Client: Which surface of the target does my binder cover? The target is an Hpt domain-containing protein from Mariprofundus sp. NF, and the design is a 94-residue minibinder.

Target sequence: MREGVVAGMDSGLTTSALLDDEKLASLFTMIRAPGKREQLICAFESSGSEHVEKLKLAVAQNDREAFFKRLHSLKGSAGTMALCGLVAICSLREDDEHPLTVSQMSTCAKVVEEVYQHSCSLLRDYQKSSVL

Starting binder: MKKITAKELIESLKSALKPLKSQFKKAAAKGMTEEQREEFLFYIAMIRLQGDKQWDETDGDDELDEEIDRLFEEAEEFLRMMMEAFPKEEKKKK

Co-folded model of the target and the binder:
């Protein structure tokens, strides 16, 4: 089952697979002040960075409950910023019948961190192209 | 950064969201300025983003997990509703 996330990453490294352009454009059409856009991006970056670090900590501690809590938190924040790729990856749900192994959780956390970093870069690129 | 309890954060979010919804409905009925639309949208988005981090800083409470999720969903739904309404308002700028 792990391949679903990895397969999505292959096609999800493009801008359109990671960022819902229409939704972000809708948000930033209405929030036009560059200072406010910056604050939103900073708020996401601050919250998301902390969730990624705690996700990695949950893997290191083999703490499945904390692991899924971090995915859920990051999913909500990513959705607010139209980061559809990160939302998809963080939509992994707890399954008591087929619990993830530590190795699978570790792989997931690495993918989440990579997509999170890419998503932040896409938000910053979008900000630069629209600041004009 | 102040440490707040899970219960305190939930009450804070309720206190923020309820008046904001009422203010939005009144402003929408009278016709909103572009600045008003921006302020409402910005504030609710910040509540969602900062509330997420603030929840992470609380003592946590498994019994309140569902309630905080519902409040975050409510903020997200409010954000979506505002974004759908706002595109119509931009044409009045002319």
């Amino acid at each position: 089952m792990r391949e679903g996330v990895v397969a999505g990453m292959d096609s999800g490294l493009t801008t359109s697979a990671l960022l819902d352009d229409e939704k972000l454009a809708s948000l930033f059409t209405m929030i036009r002040a560059p200072g406010k856009r910056e604050q939103l991006i900073c708020a996401f970056e601050s919250s998301g960075s902390e969730h990624v670090e705690k996700l990695k900590l949950a893997v290191a501690q083999n703490d499945r409950e904390a692991f899924f809590k971090r995915l859920h938190s990051l999913k909500g924040s990513a959705g607010t910023m139209a980061l559809c790729g990160l939302v998809a990856i963080c939509s992994l749900r707890e399954d008591d019948e087929h619990p993830l192994t530590v190795s699978q959780m570790s792989t997931c956390a690495k993918v989440v961190e990579e997509v999170y970093q890419h998503s932040c870069s896409l938000l910053r690129d979008y900000q630069k192209s629209s600041v004009l | 950064m102040k440490k707040i309890t899970a219960k305190e954060l939930i009450e804070s979010l309720k206190s923020a969201l309820k008046p904001l919804k009422s203010q939005f409905k009144k402003a929408a009925a009278k016709g909103m300025t572009e600045e008003q639309r921006e302020e409402f949208l910005f504030y609710i988005a910040m509540i969602r983003l900062q509330g997420d981090k603030q929840w992470d800083e609380t003592d946590g409470d498994d019994e309140l997990d569902e309630e905080i999720d519902r409040l975050f969903e409510e903020a997200e739904e409010f954000l979506r509703m505002m974004m759908e309404a706002f595109p119509k308002e931009e044409k009045k700028k002319k």

Consultant: It covers a mostly helical face. A hydrophobic patch including target L27, M30, I31, L40 and F44 is flanked by basic R32 and K36 and by a polar region around H51, K69, R70, H72 and S73. Binder helix 2 makes most of the contacts, supported by helix 3. Every structure and binding outcome we discuss is a computational prediction, and none comes from an assay.

Client: The first mutant has E35N and D52Y, both in helix 2. E35 has no lasting target contact, while D52 hydrogen-bonds to target H51 and S77 and rests against S73. Would these substitutions hurt the binder's grip?

Consultant: No, they are predicted to improve it, so this becomes the parent sequence, the best so far and the base for further changes. N35 hydrogen-bonds to target R32. Y52 gives up the aspartate's hydrogen bonds and lies against target S73 and G76, while binder R48 gains hydrogen bonds to target T80 and the G76 backbone. Glycine may leave room for a broad ring, but neither substitution can be credited alone.

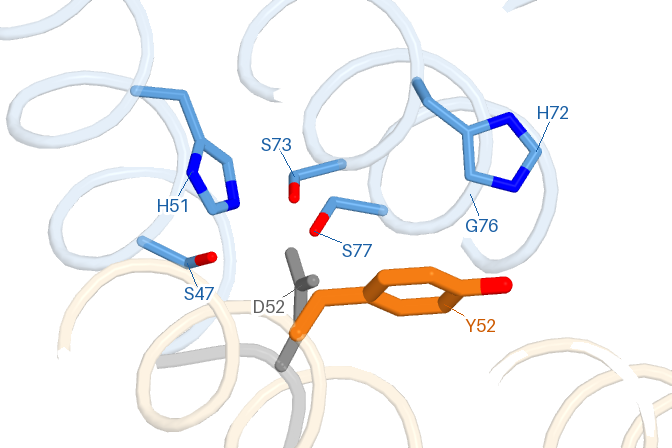
Binder D52Y near target H51, S73, G76 and S77, with the old side chain gray, the new one orange and target residues blue. Throughout, dashed lines are the polar contacts of just the one model drawn; the discussion ignores those that don't recur across predictions.

Client: Binder L49, in helix 2, nestles among target L40, A43, F44, S77, T80 and M81. Is L49Q deleterious to binding?

Consultant: Yes, it is predicted to be deleterious, so L49 stays. Glutamine hydrogen-bonds to target S47 and S77 but loses L40 and M81. Those bonds probably cannot repay the cost of burying a polar amide in a largely hydrophobic pocket.

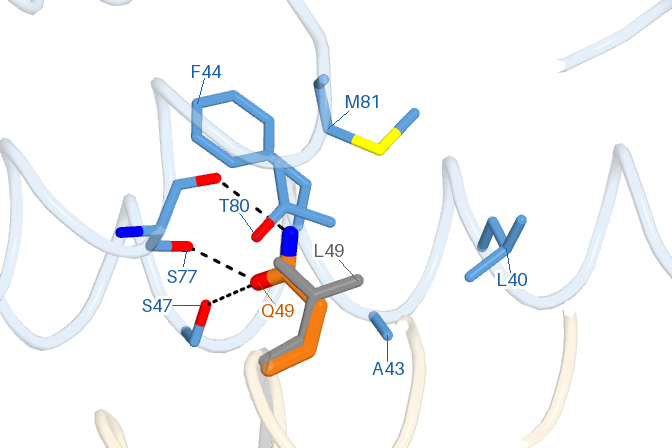
Binder L49Q among target L40, A43, F44, S47, S77, T80 and M81.

Client: Take E38L and D56Y in helix 2, with D69Q and M83F in helix 3. E38 touches target I31 and K36, pairs with R32 and hydrogen-bonds to the R32 and A33 backbone. D56 bonds to target H51, S73 and R70, D69 bonds to H72, and M83 touches S26, L27 and M30. Does this combination improve binding?

Consultant: No, it makes predicted binding far worse and is dropped. No reliable bound arrangement emerges, so the new contacts are unknown. Removing polar anchors at both ends of helix 2 is a plausible cause.

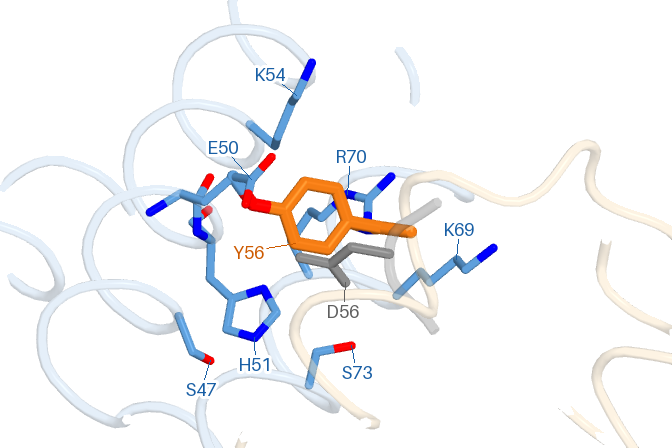
Binder D56Y near target H51, K54, R70 and S73.

Client: Another mutant pairs E38D with L49F, changing the glutamate that holds the target's R32 and A33 loop and the leucine beside target F44. Is it an upgrade over the parent sequence?

Consultant: No, it is a large predicted downgrade, with no dependable placement on the target, and is set aside. Aspartate keeps the charge but may be too short to reach the loop, and phenylalanine may crowd the pocket. Either could be responsible.

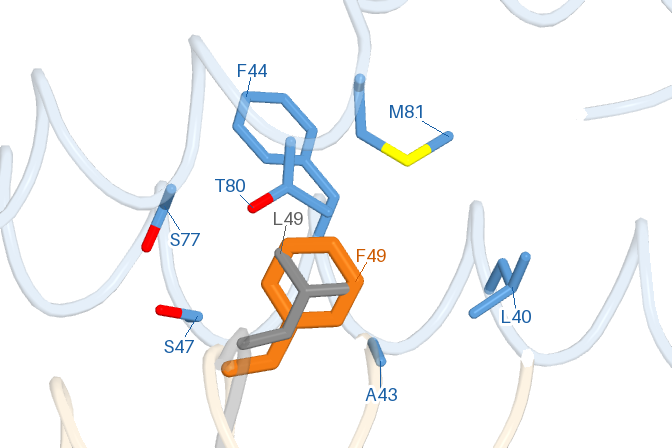
Binder L49F among target L40, A43, F44, S77, T80 and M81.

Client: What about D56Y alone? The aspartate hydrogen-bonds to target H51 and S73, touches K54 and forms a salt bridge with R70. Will the target be bound less tightly?

Consultant: Yes, less tightly in the prediction, so D56 stays. Tyrosine still touches target K54 and R70 and keeps a backbone hydrogen bond to R70, but the salt bridge and the bonds to H51 and S73 disappear. A small acid seems to suit this basic, polar site. The decline is smaller than when E38L, D69Q and M83F accompany it, suggesting that group adds harm.

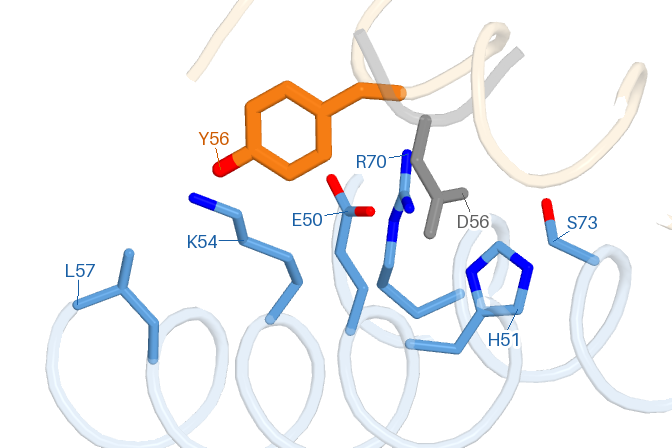
Binder D56Y beside target E50, H51, K54, R70 and S73.

Client: Now combine E38S, L49Y, Y52T and D56T along helix 2. In order, the old residues meet the target's R32 loop, its F44 pocket, its S73 and G76 surface, and its H51 and R70 site. Would this hurt the binder's grip?

Consultant: Yes, it is expected to weaken binding greatly, and the parent sequence stands. The complex is too uncertain to read contacts from. Shortening side chains along the helix while putting a bulky one in the pocket may spoil the overall fit.

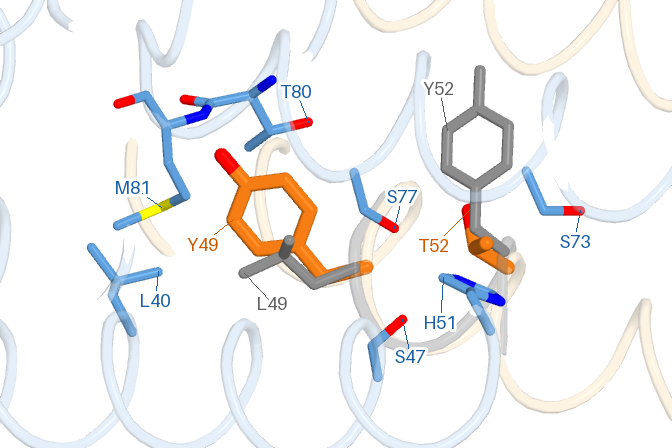
Binder L49Y and Y52T overlaid on the parent sequence's pose, near target L40, S47, H51, S73, S77 and T80.

Client: Consider E39N, F42T, G60D and D69R. In helix 2, E39 forms a salt bridge with target K36, and F42 lies against K36, Q39 and L40. Binder loop residue G60 grazes target K69, and D69 bonds to target H72. Is this set deleterious?

Consultant: Yes, severely so in the prediction, and it is discarded. With no trustworthy bound structure, I can only infer a cause: perhaps losing both the charge pairing and the aromatic cover around target K36.

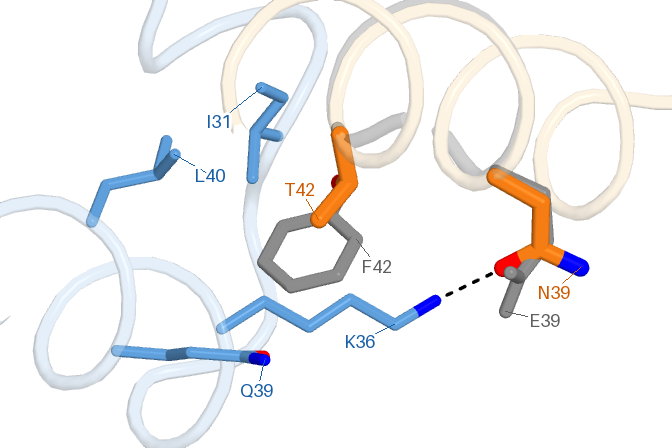
Binder F42T and E39N near target I31, K36, Q39 and L40.

Client: K53, in helix 2, hydrogen-bonds to target S46, touches S47 and pairs with E50. Does K53R improve binding?

Consultant: No, it is computed to be roughly neutral, so K53 remains. Arginine makes the same contacts, suggesting that either long, positive side chain serves here.

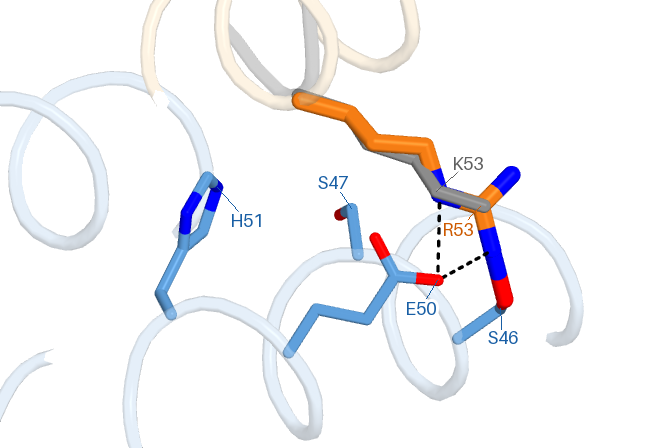
Binder K53R beside target S46, S47, E50 and H51.

Client: R48, also in helix 2, hydrogen-bonds to target T80 and the G76 backbone. Is R48I an upgrade over the parent sequence?

Consultant: Yes, it is a predicted upgrade and is carried forward. Isoleucine only brushes target T80, and binder E57 loses a salt bridge to target K54, so the contacts do not explain the gain. Possibly the flexible, charged arginine costs more to immobilize and strip of water than its bonds return.

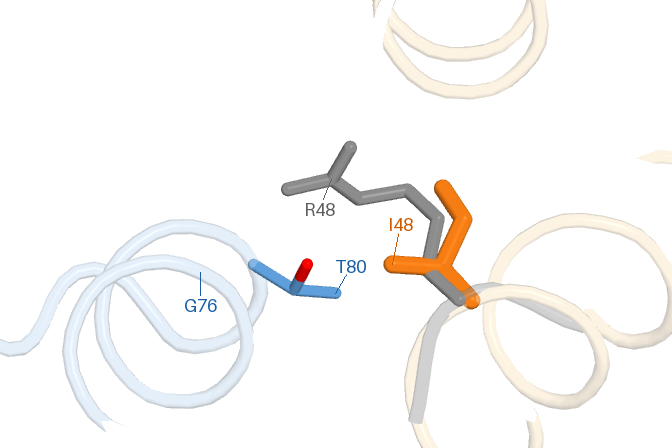
Binder R48I beside target G76 and T80.

Client: Next come E38A, E39K, L49M and M83S. E38 holds the target's R32 loop, E39 pairs with its K36, L49 fills its F44 pocket, and M83 meets its S26, L27 and M30. Will the target be bound less tightly?

Consultant: Yes, far less tightly by prediction, and none is kept. No credible binding geometry emerges. Alanine and serine remove contact surface, and lysine may repel target K36, but methionine's own effect at binder position 49 cannot be separated out.

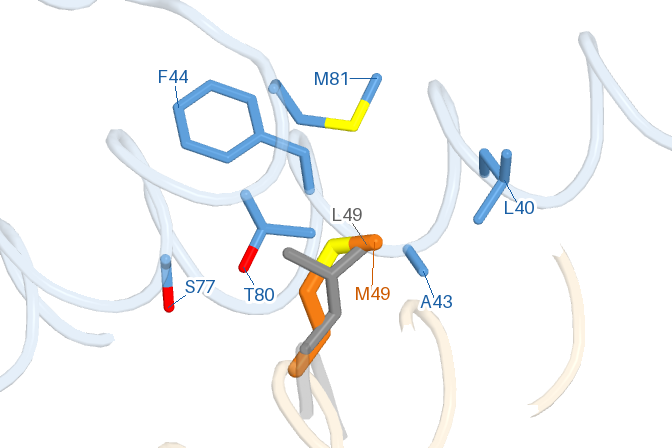
Binder L49M among target L40, A43, F44, S77, T80 and M81.

Client: Another mutant carries L41V, W55F, D59I and D69Y. In helix 2, L41 touches target L27, M30 and I31, and W55 touches H72. D59, in a binder loop, has no persistent partner, and D69 hydrogen-bonds to target H72. Would these hurt the grip?

Consultant: No, the modelled grip improves, and all four join the parent sequence. V41 keeps target M30 and I31, F55 shifts to target K69, and I59 makes no lasting contact. Binder Y69 and Y52 now both lean on target H72, while binder F42 trades target L40 for I31. Aromatic packing around the histidine may help, though no substitution is isolated.

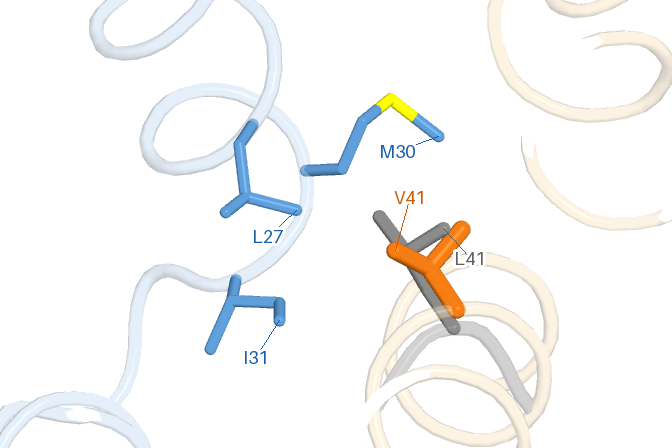
Binder L41V beside target L27, M30 and I31.

Client: Try Y52M, Y69H, L79Y and F86Y. Y52 covers target H72, S73 and G76, and Y69 also meets H72. L79, in helix 3, skims target T80, and binder loop residue F86 rests on target M30. Is this mutant deleterious?

Consultant: Yes, predicted binding is worse, so it is not adopted. Y79 reaches target L27 and T80, hydrogen-bonding to the latter's backbone, and Y86 keeps M30. However, M52 retains only target S73, and H69 hardly reaches H72. Losing the packing around that histidine may outweigh the additions.

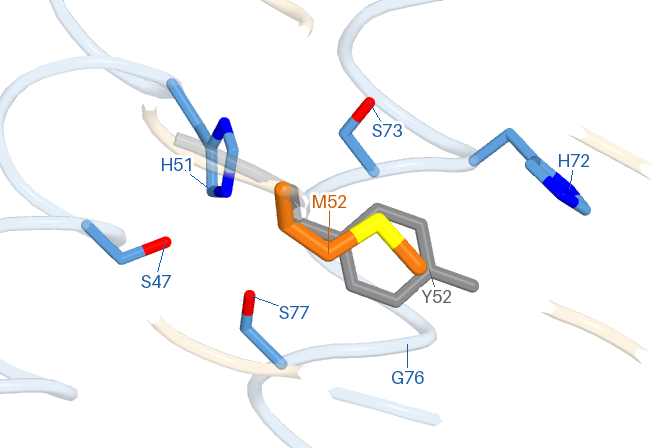
Binder Y52M near target H51, H72, S73, G76 and S77.

Client: E34, early in helix 2, forms a salt bridge with target R32. Does E34P improve binding?

Consultant: No, the prediction is roughly neutral, and E34 stays. Proline makes only glancing contact with target R32, so that salt bridge appears dispensable. Proline is often tolerated near the start of a helix, which may apply here.

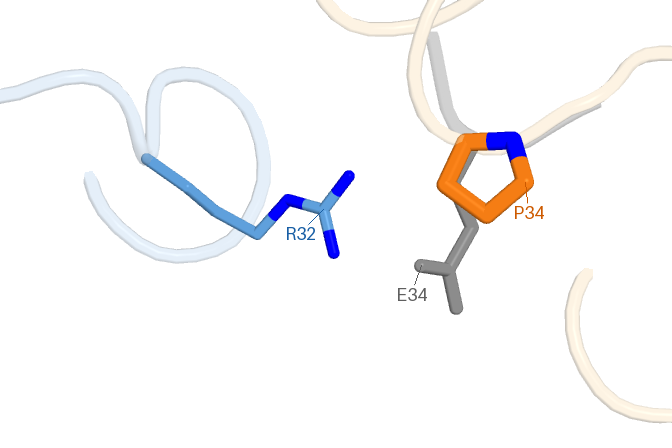
Binder E34P beside target R32.

Client: A29, in helix 1, has no regular contact with the target. Is A29E an upgrade?

Consultant: No, it is a sideways move in predicted binding and is left out. Glutamate finds no steady partner either, probably because the position lies outside the interface, although some contacts shift elsewhere.

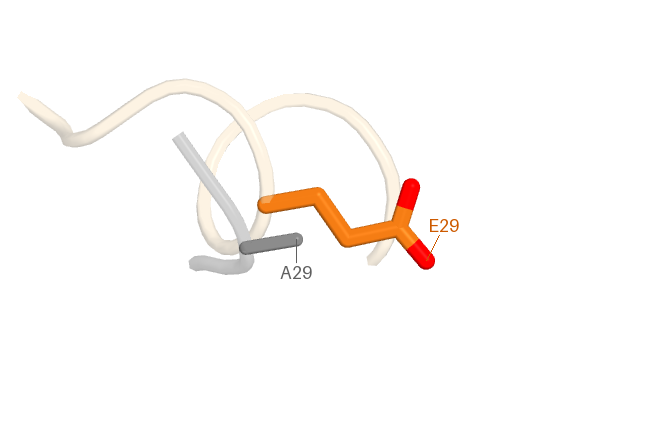
Binder A29E, with no target residue close enough to be drawn.

Client: R37, in helix 2, also lacks a stable target contact. Will the target be bound less tightly after R37E?

Consultant: No, it is expected to be bound about equally tightly, and R37 is retained. Glutamate just grazes target M30, so the charge at this position seems to matter little.

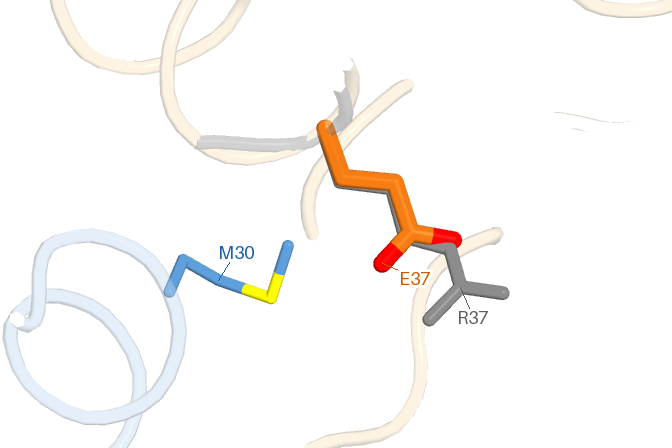
Binder R37E near target M30.

Client: A45, in helix 2, lightly touches target L40 and T80. Would A45L hurt the binder's grip?

Consultant: No, predicted binding holds steady, and the parent sequence is unchanged. Leucine reaches target L27 and L40, while binder F42 gains L40 and I48 gains T80. But F42 loses target I31, and L49 loses L40 and T80, so the added bulk seems mainly to redistribute the packing.

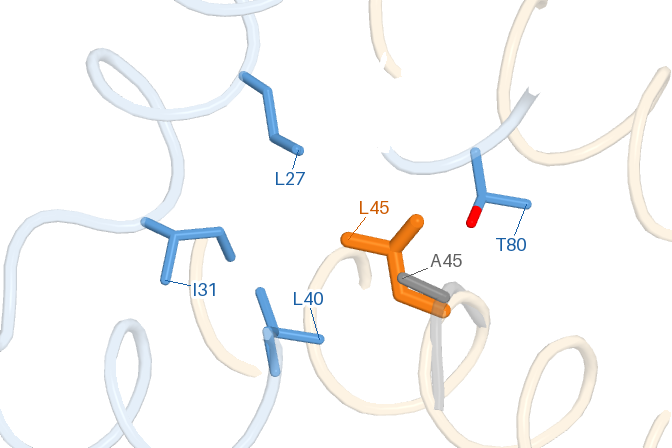
Binder A45L among target L27, I31, L40 and T80.

Client: Which design is best overall?

Consultant: The one carrying E35N, L41V, R48I, D52Y, W55F, D59I and D69Y. It is predicted to bind far better than the start, with a confidently modelled interface.

Final binder: MKKITAKELIESLKSALKPLKSQFKKAAAKGMTENQREEFVFYIAMIILQGYKQFDETIGDDELDEEIYRLFEEAEEFLRMMMEAFPKEEKKKK

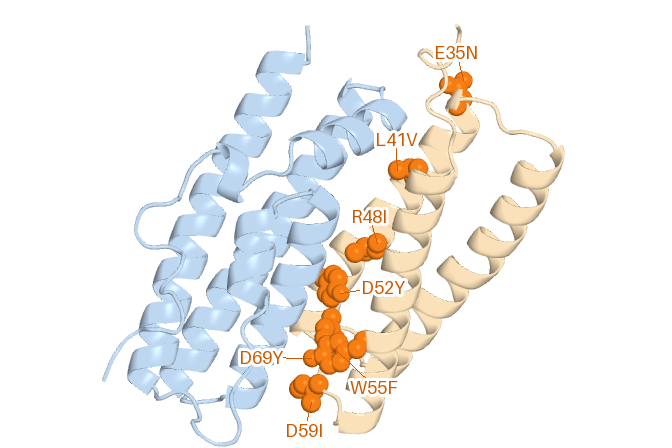
The whole final complex, with the target pale blue, the binder pale orange and side chains that differ from the start as orange spheres.

Client: What does this target want from a binder?

Consultant: The predictions favor a helix with a hydrophobic middle and acidic anchors on either side. Single substitutions give the clearest evidence: leucine over glutamine at binder position 49, in the target's F44 pocket; aspartate over tyrosine at 56, facing target H51, R70 and S73; and isoleucine over arginine at 48.

Combined substitutions suggest, less firmly, glutamate at binder position 38 for the backbone of target R32 and A33, an acid at 39 for target K36, and tyrosines at 52 and 69 around target H72. Nonpolar binder residues V41, F42, M46, M83 and F86 cover the rest of the hydrophobic patch. Binder position 53 accepts lysine or arginine, and 29, 34, 37 and 45 tolerate the substitutions tried without benefit.

The predictions argue against trading the pocket's nonpolar packing for hydrogen bonds, removing the acid facing target R70, or changing several anchors at once. Extra contacts alone do not promise better predicted binding.